The target was a fungal NAD(P)-binding protein, possibly a single domain of it. Its binding site consisted mostly of loops rich in glycine and alanine, along with some helical surface.

Target sequence: MASSIPVILCGRTEGIGAGVIEALKPEIEVIHFILTPEAGKNQIPALLKGDKNVLSDSGLGSKNYERTAEALLLGAGYSEEEIEEMREASKEVKGVPWLRPDTEKPAPPLGPEYGKALVARIKETMNGLAEKGEMGQDAVVWY

Starting minibinder, 87 residues: LSEKEAREIIAEVLEKELGAPERNMEIARVGKNEYVAAAELPLDQEVDDETIERLEEEFKKRGAEIEAYVVFEALGLKFFMAKIKFD

Here is the predicted structure of the unmutated complex.
């Protein structure tokens, strides 16, 4: 089995989500995909506690629930308010980094390479966290 | 203009003029008043000049402009992707 980092991915569409999941391989395994803030509020706390019976609203993700996510990756389709609500729902569970896109960085060019550029930024940020020993922190991290 | 209001405007205009439901969109905030939106469309749907003109008109009514757009195919889907700036 590949030595990968298990994560939860929060997106808004299965089409883009599928592409992101594929581009994150092999370094990052998306075990579970979340489509809405409401699903995130219910499913993230259970997943972080190691619940193996969480139902998914999506066919995406490896669904390898023997693994527990070490980070959350949030797409740009989630607002500040929605993220705050999801974090509040998970405040009592063991923390992991929540990676959010950094709006102060230049946006990639429009087109088919846009998503690939953001995936590259995610991988760089995750590598940085791993190198610093910061993968166990309960914090928002910007990619 | 709040982030919530901007996202709602973008979703409304794209659904009205492209027929894409909100579940087929991802809308990214990329600056204070700047957004990149991607809408998933059927492969056989055309996005012609008349459609672009209607999109531009509808955004202008709501205080926004399309700064750039592309139509492309990827992942077995067609995408309309645009950079939208609010005043």
């Amino acid at each position: 089995m590949a030595s990968s980092i298990p994560v939860i991915l929060c997106g808004r569409t299965e089409g883009i989500g599928a592409g992101v999941i594929e581009a994150l391989k092999p370094e990052i395994e998306v075990i579970h995909f979340i489509l809405t803030p409401e699903a995130g509020k219910n499913q993230i706390p259970a997943l972080l506690k190691g619940d193996k019976n969480v139902l998914s609203d999506s066919g995406l993700g490896s669904k390898n629930y023997e693994r527990t996510a070490e980070a959350l990756l949030l797409g740009a389709g989630y607002s500040e308010e929605e993220i705050e609500e999801m974090r509040e729902a998970s405040k009592e569970v063991k923390g992991v980094p929540w990676l959010r896109p950094d709006t102060e960085k230049p946006a990639p060019p429009l087109g088919p390479e846009y998503g690939k550029a953001l995936v590259a930024r995610i991988k760089e940020t995750m590598n940085g966290l791993a190198e610093k020993g910061e993968m166990g922190q309960d914090a928002v991290v910007w990619y | 203009l709040s982030e919530k209001e901007a996202r709602e405007i973008i979703a409304e205009v794209l659904e009205k003029e492209l027929g894409a439901p909100e579940r087929n969109m991802e809308i990214a905030r990329v600056g204070k008043n700047e957004y990149v939106a991607a809408a998933e469309l059927p492969l056989d749907q055309e996005v012609d000049d008349e459609t672009i003109e209607r999109l531009e008109e509808e955004f202008k009514k709501r205080g926004a402009e399309i700064e750039a757009y592309v139509v492309f195919e990827a992942l077995g889907l067609k995408f309309f992707m645009a950079k939208i700036k609010f005043d």

Nothing was tested at the bench, so all structures and binding outcomes here are computed predictions.

Target residues are labelled as such, and all others belong to the binder. At the start, strand residues V36, V70 and M81 gathered around target L110, with V30 against target A107 and F72 over target G111 and P112. E40 hydrogen-bonded to target T13 and the backbone of target G15 and I16, while F79 and L75 met target I16 and G19, respectively. From the first helix, E3 touched target S79 and R7 bonded to the backbone of target A76.

## Trial 1: R23, V36, F72 and A82

Engineered into the starting design, R23->E, V36->I, F72->Y and A82->L preserved predicted binding and were not kept. I36 lay against target L110 and Y114 as valine had, and Y72 covered the same target G111 and P112 as phenylalanine. Positions 23 and 82 stayed marginal, so neither the reversed charge nor the extra bulk found a firm partner.

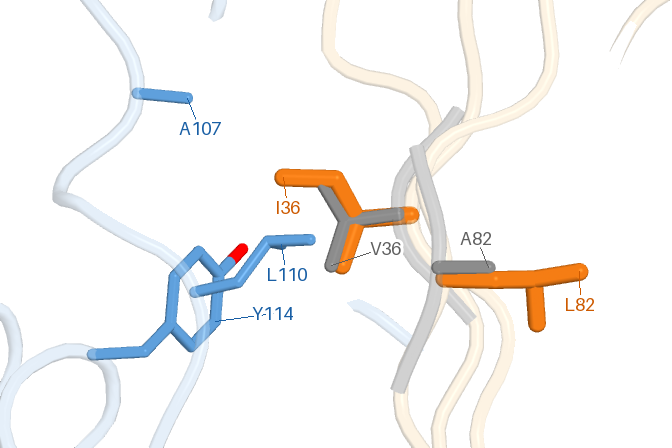
V36->I and A82->L near target A107, L110 and Y114, with old side chains gray, new ones orange and target residues blue. Only one of the repeated predictions is pictured each time, with dashes for its possible hydrogen bonds; the text goes by what most predictions agree on, which may be fewer bonds.

## Trial 2: E3 and E40

Introducing E3->T and E40->Y sharply lowered predicted binding. On strand 2, Y40 still touched target G15 but lost the glutamate's hydrogen bonds. A carboxylate suits the exposed backbone NH groups at the start of a helix, a role a tyrosine ring probably could not fill. T3 also gave up the contact with target S79, so the blame could not be assigned to either alone.

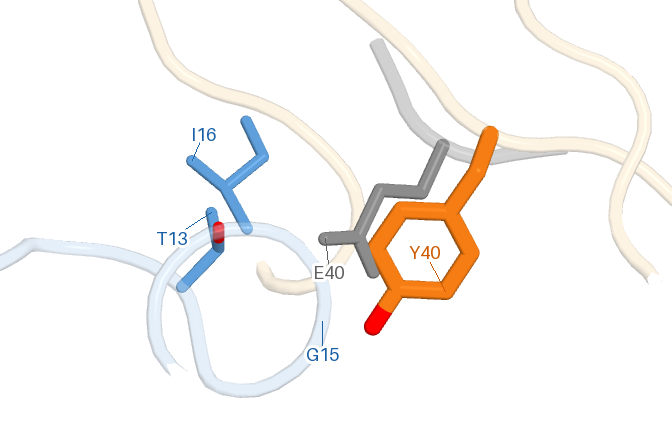
E40->Y beside target T13, G15 and I16.

## Trial 3: R7 and E26

There was reason to expect that R7->N and E26->H made binding much weaker. The shorter N7 lost the hydrogen bond to the backbone of target A76. On strand 1, H26 settled against target I16, which glutamate had only grazed, while E40 lost its bond to target G15. The new contact apparently did not repay the lost hydrogen bonds.

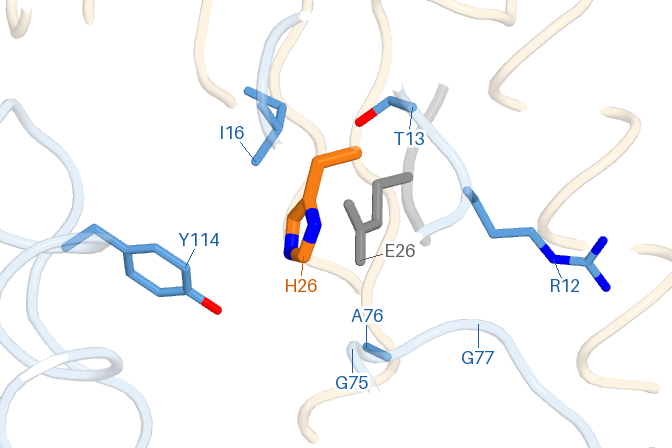
E26->H among target R12, T13, I16 and A76.

## Trial 4: I27 and V30

The predicted flag on I27->L and V30->A was a possible no-op for affinity, and neither was kept. On strand 1, L27 skimmed target A76 and G77 just as isoleucine had. A30 let go of target A107, while E26 gained contact with target R12. The valine's contact thus seemed either minor or easily compensated.

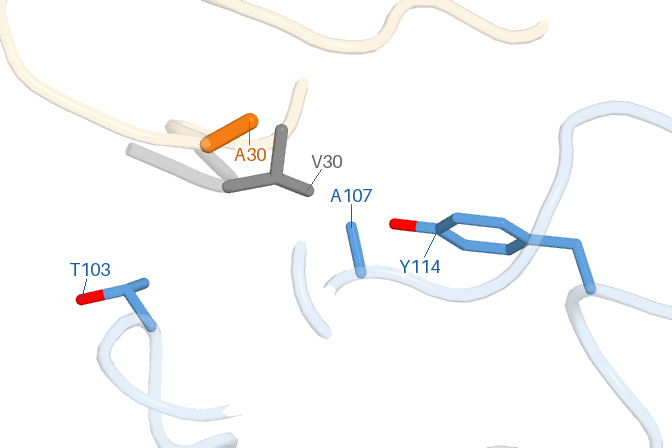
V30->A near target T103, A107 and Y114.

## Trial 5: R23, E26, F72 and L77

Engineered into the working design, R23->A, E26->W, F72->R and L77->V greatly loosened predicted binding. The binder could no longer be placed reliably, so there were no new contacts to interpret. Previously, F72 had covered target G111 and P112, while the other three made only glancing contact. A bulky tryptophan or the exchange of a ring for a charge could have been responsible, but that remained a guess.

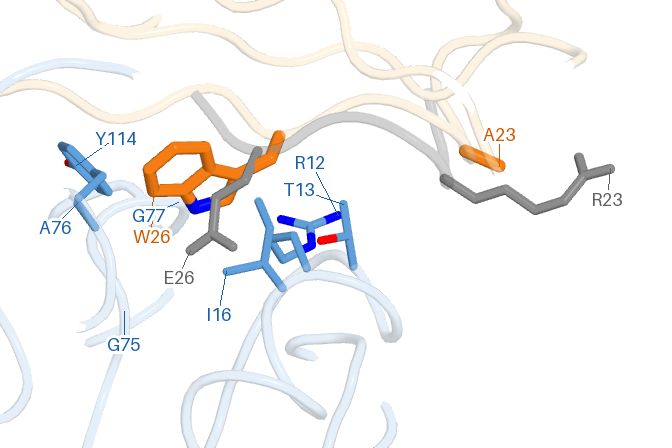
E26->W and R23->A with target R12, T13, I16 and A76.

## Trial 6: K4 and A68

Introducing K4->R and A68->E raised predicted binding, and both entered the working design. In the first helix, R4 formed a salt bridge with target E81, where lysine had found no lasting partner. On strand 3, E68 rested against target L110, which alanine had scarcely reached, presumably using its methylene groups. Either gain might have outweighed the loss of R7's bond to target A76.

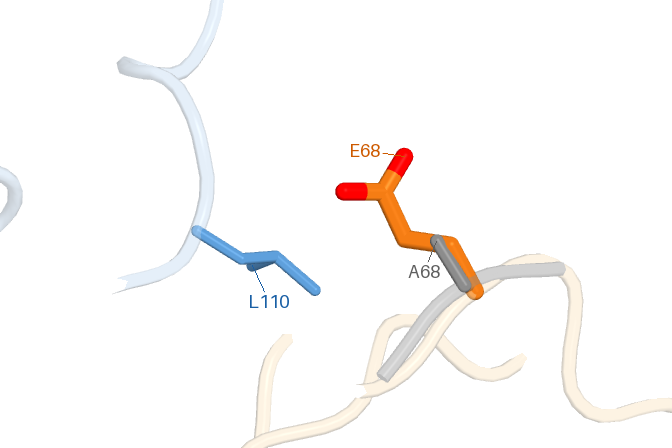
A68->E next to target L110.

## Trial 7: E40 and M81

There was reason to expect that E40->Y and M81->T made binding far weaker. Y40 leaned on target T13 and G15 but again sacrificed the glutamate's hydrogen bonds. On strand 4, methionine had reached target L110 and Y114, whereas the short, branched threonine only brushed that region. Both patches probably suffered.

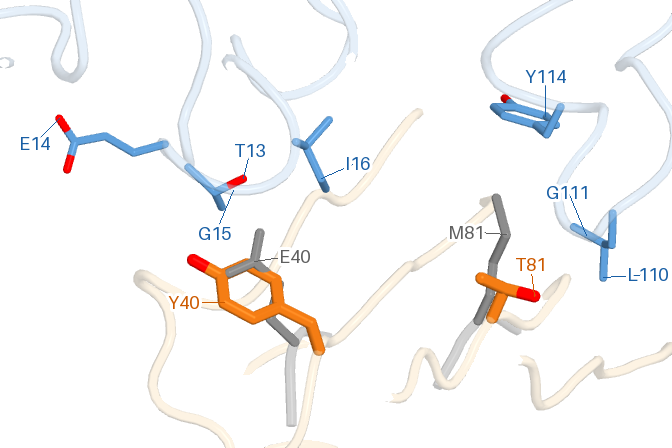
E40->Y and M81->T with target T13, G15, I16, L110 and Y114.

## Trial 8: A28 and M81

The predicted flag on A28->G and M81->Q was a possible affinity gain, and both were carried forward. Q81 gave up target Y114 but held target L110 and added a hydrogen bond to the backbone of target G111. Glutamine offers roughly methionine's reach with a polar tip, which plausibly suited this loop. On strand 1, G28 eased off target A76, while R7 regained its backbone bond there. The two contributions were not separated.

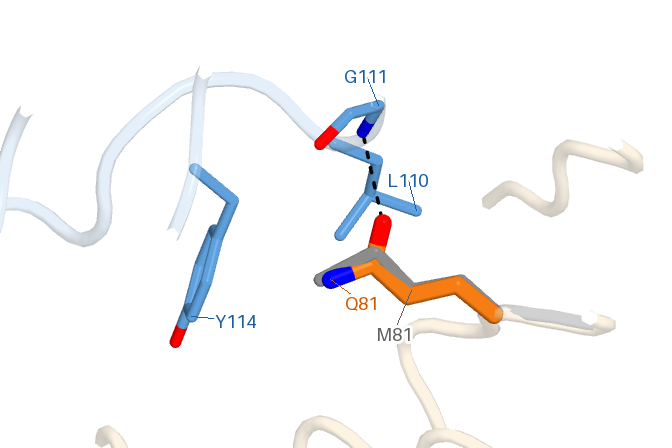
M81->Q beside target L110, G111 and Y114.

## Trial 9: F72 and F80

Engineered into the working design, F72->Y and F80->W preserved predicted binding and were set aside. Y72 kept the ring contact with target G111 and P112, with no evident role for its hydroxyl. Position 80, on strand 4, made no stable target contact with either aromatic.

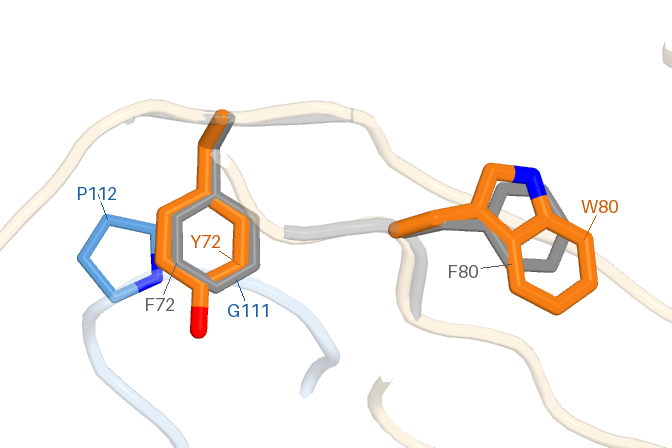
F72->Y and F80->W, shown with target G111 and P112.

## Trial 10: V30, E40, F79 and Q81

Introducing V30->A, E40->D, F79->Y and Q81->N lowered predicted binding by a wide margin. D40 and N81 kept their functional groups but were each a methylene shorter, and both lost their hydrogen bonds to the target. Y79 came away from target I16, and A30 drew back from target A107. Since V30->A had been tolerated in trial 4, the other three were likelier causes, with reach an obvious suspect.

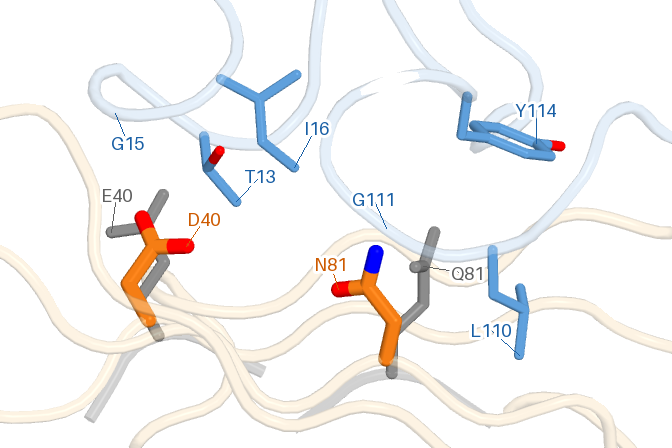
E40->D and Q81->N with target T13, I16, L110 and G111.

## Trial 11: K32 and A38

There was reason to expect that K32->R and A38->T made binding neither stronger nor weaker, so the working design stood. Loop position 32 stayed out of the interface. On strand 2, T38 engaged target I16 more fully than alanine had, but F79 lost its hold on that residue, suggesting an even trade.

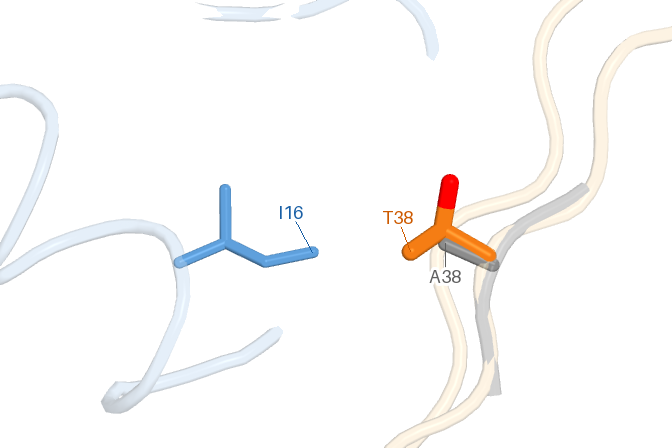
A38->T next to target I16.

## Trial 12: F72 and D87

The predicted flag on F72->Y and D87->S was a possible no-op for affinity, and neither was adopted here. Tyrosine once more matched phenylalanine over target G111 and P112. At the binder's C-terminus, neither aspartate nor serine had a consistent target partner.

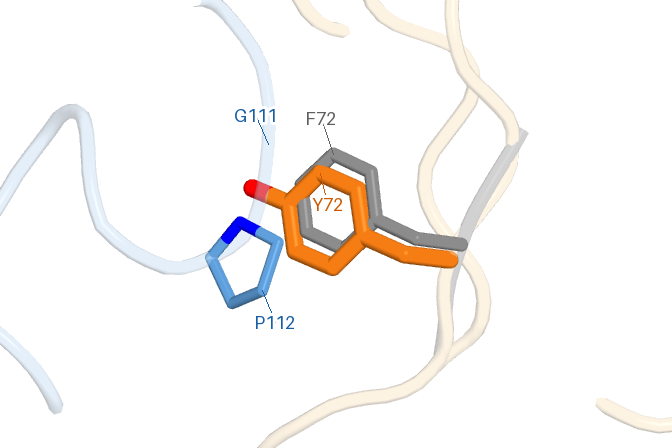
F72->Y beside target G111 and P112.

## Trial 13: N24, R29, F72 and A74

Engineered into the working design, N24->K, R29->P, F72->Y and A74->L tightened predicted binding, and all four were kept. On strand 1, P29 sat against target T103, which arginine had only grazed. L74 came just within reach of target P112, K24 remained marginal near target T13, and Y72 kept the existing ring contacts.

Elsewhere, L77 and F79 closed onto target G15, while E40 lost its hydrogen bond to target T13. Given the earlier neutral trials containing F72->Y, the gain probably came from the other replacements, perhaps through a small shift in how the sheet sat.

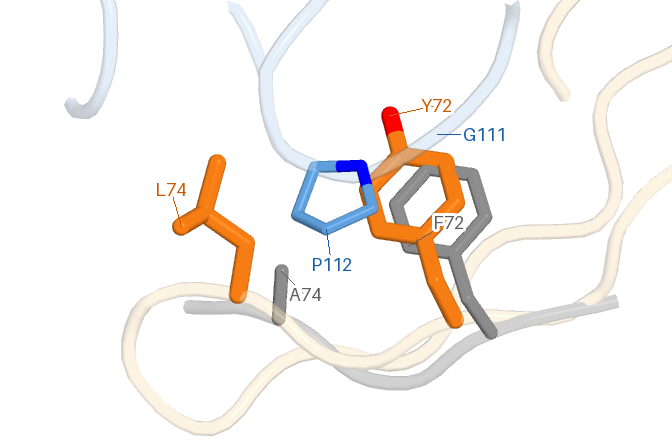
F72->Y and A74->L near target G111 and P112.

## Trial 14: R4, K24, V30 and V36

Introducing R4->H, K24->S, V30->Q and V36->M lowered predicted binding. Q30 retained target A107 and even added a hydrogen bond to target Y114, while M36 kept valine's contacts with target L110 and Y114. Position 24 stayed peripheral, and R4 had already lost its salt bridge before histidine replaced it. The contacts did not explain this decline.

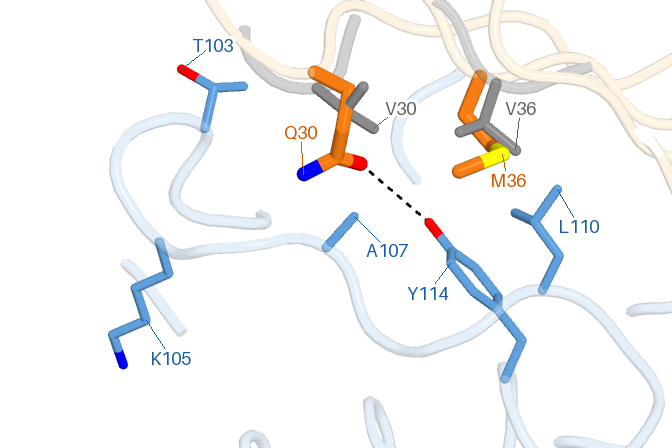
V30->Q and V36->M near target A107, L110 and Y114.

## Trial 15: R4 and I27

There was reason to expect that R4->Y and I27->N left binding about as strong as before, and they were not kept. Position 4 remained unengaged, and position 27 still only skimmed target A76 and G77. E26 gained hydrogen bonds to target T13, but R7 lost its bond to target A76 and approached the like-charged target R12. These shifts may have cancelled out.

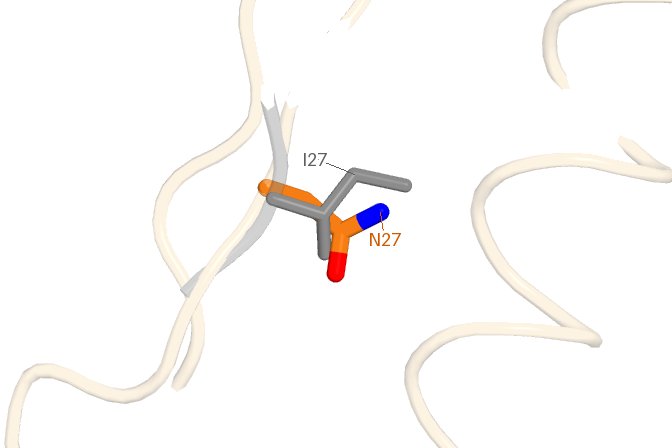
I27->N, with no target residue near enough to be drawn.

## Trial 16: A20 and K83

The predicted flag on A20->V and K83->R was a possible no-op for affinity, leaving the working design unchanged. Loop position 20 had no regular target contact with either side chain. On strand 4, R83 kept lysine's charge and its faint contact with target L110.

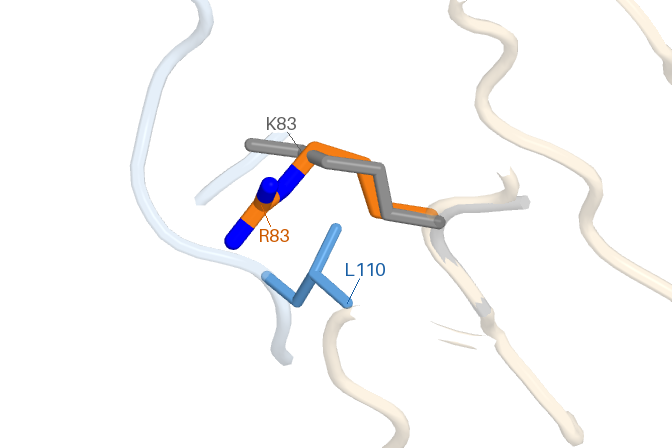
K83->R near target L110.

## The resulting design and its lessons

The best design was that of trial 13, predicted to be far better than the start. It carried K4->R, N24->K, A28->G, R29->P, A68->E, F72->Y, A74->L and M81->Q, and its interface was modelled with confidence.

Final sequence: LSEREAREIIAEVLEKELGAPERKMEIGPVGKNEYVAAAELPLDQEVDDETIERLEEEFKKRGAEIEEYVVYELLGLKFFQAKIKFD

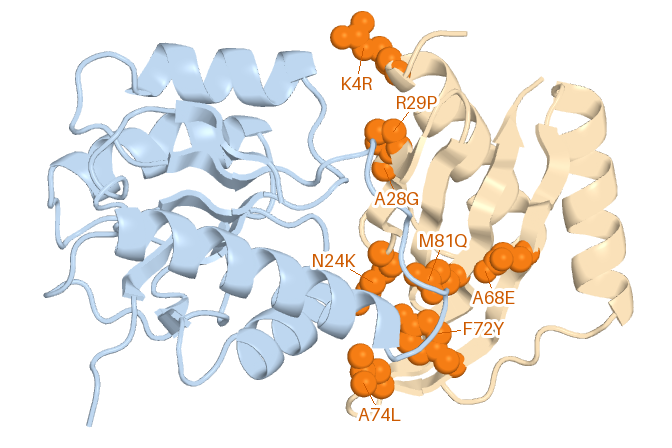
The final complex, with the target pale blue, the binder pale orange and side chains that differ from the start as orange spheres.

The predictions favored surrounding target L110 with aliphatic surface, supplied by V36, V70 and the stems of E68 and Q81. They also favored an aromatic at 72 over target G111 and P112, with phenylalanine and tyrosine looking equivalent. Hydrophobic L75, L77 and F79 covered the target helix around G15, I16 and A18, while compact P29 and V30 met target T103 and A107.

The favored polar groups were long enough to reach the target's backbone: arginine at 7 for target A76 and G77, and glutamine at 81 for target G111. Glutamate remained the safest choice at 40, although it made no firm contact in the final model and was never replaced alone.

The predictions argued against combinations that shortened 7, 40 or 81, put tyrosine at 40, placed a ring at 26, or swapped the ring at 72 for arginine. Changes at outlying positions 20, 32, 80 and 87 offered no predicted benefit.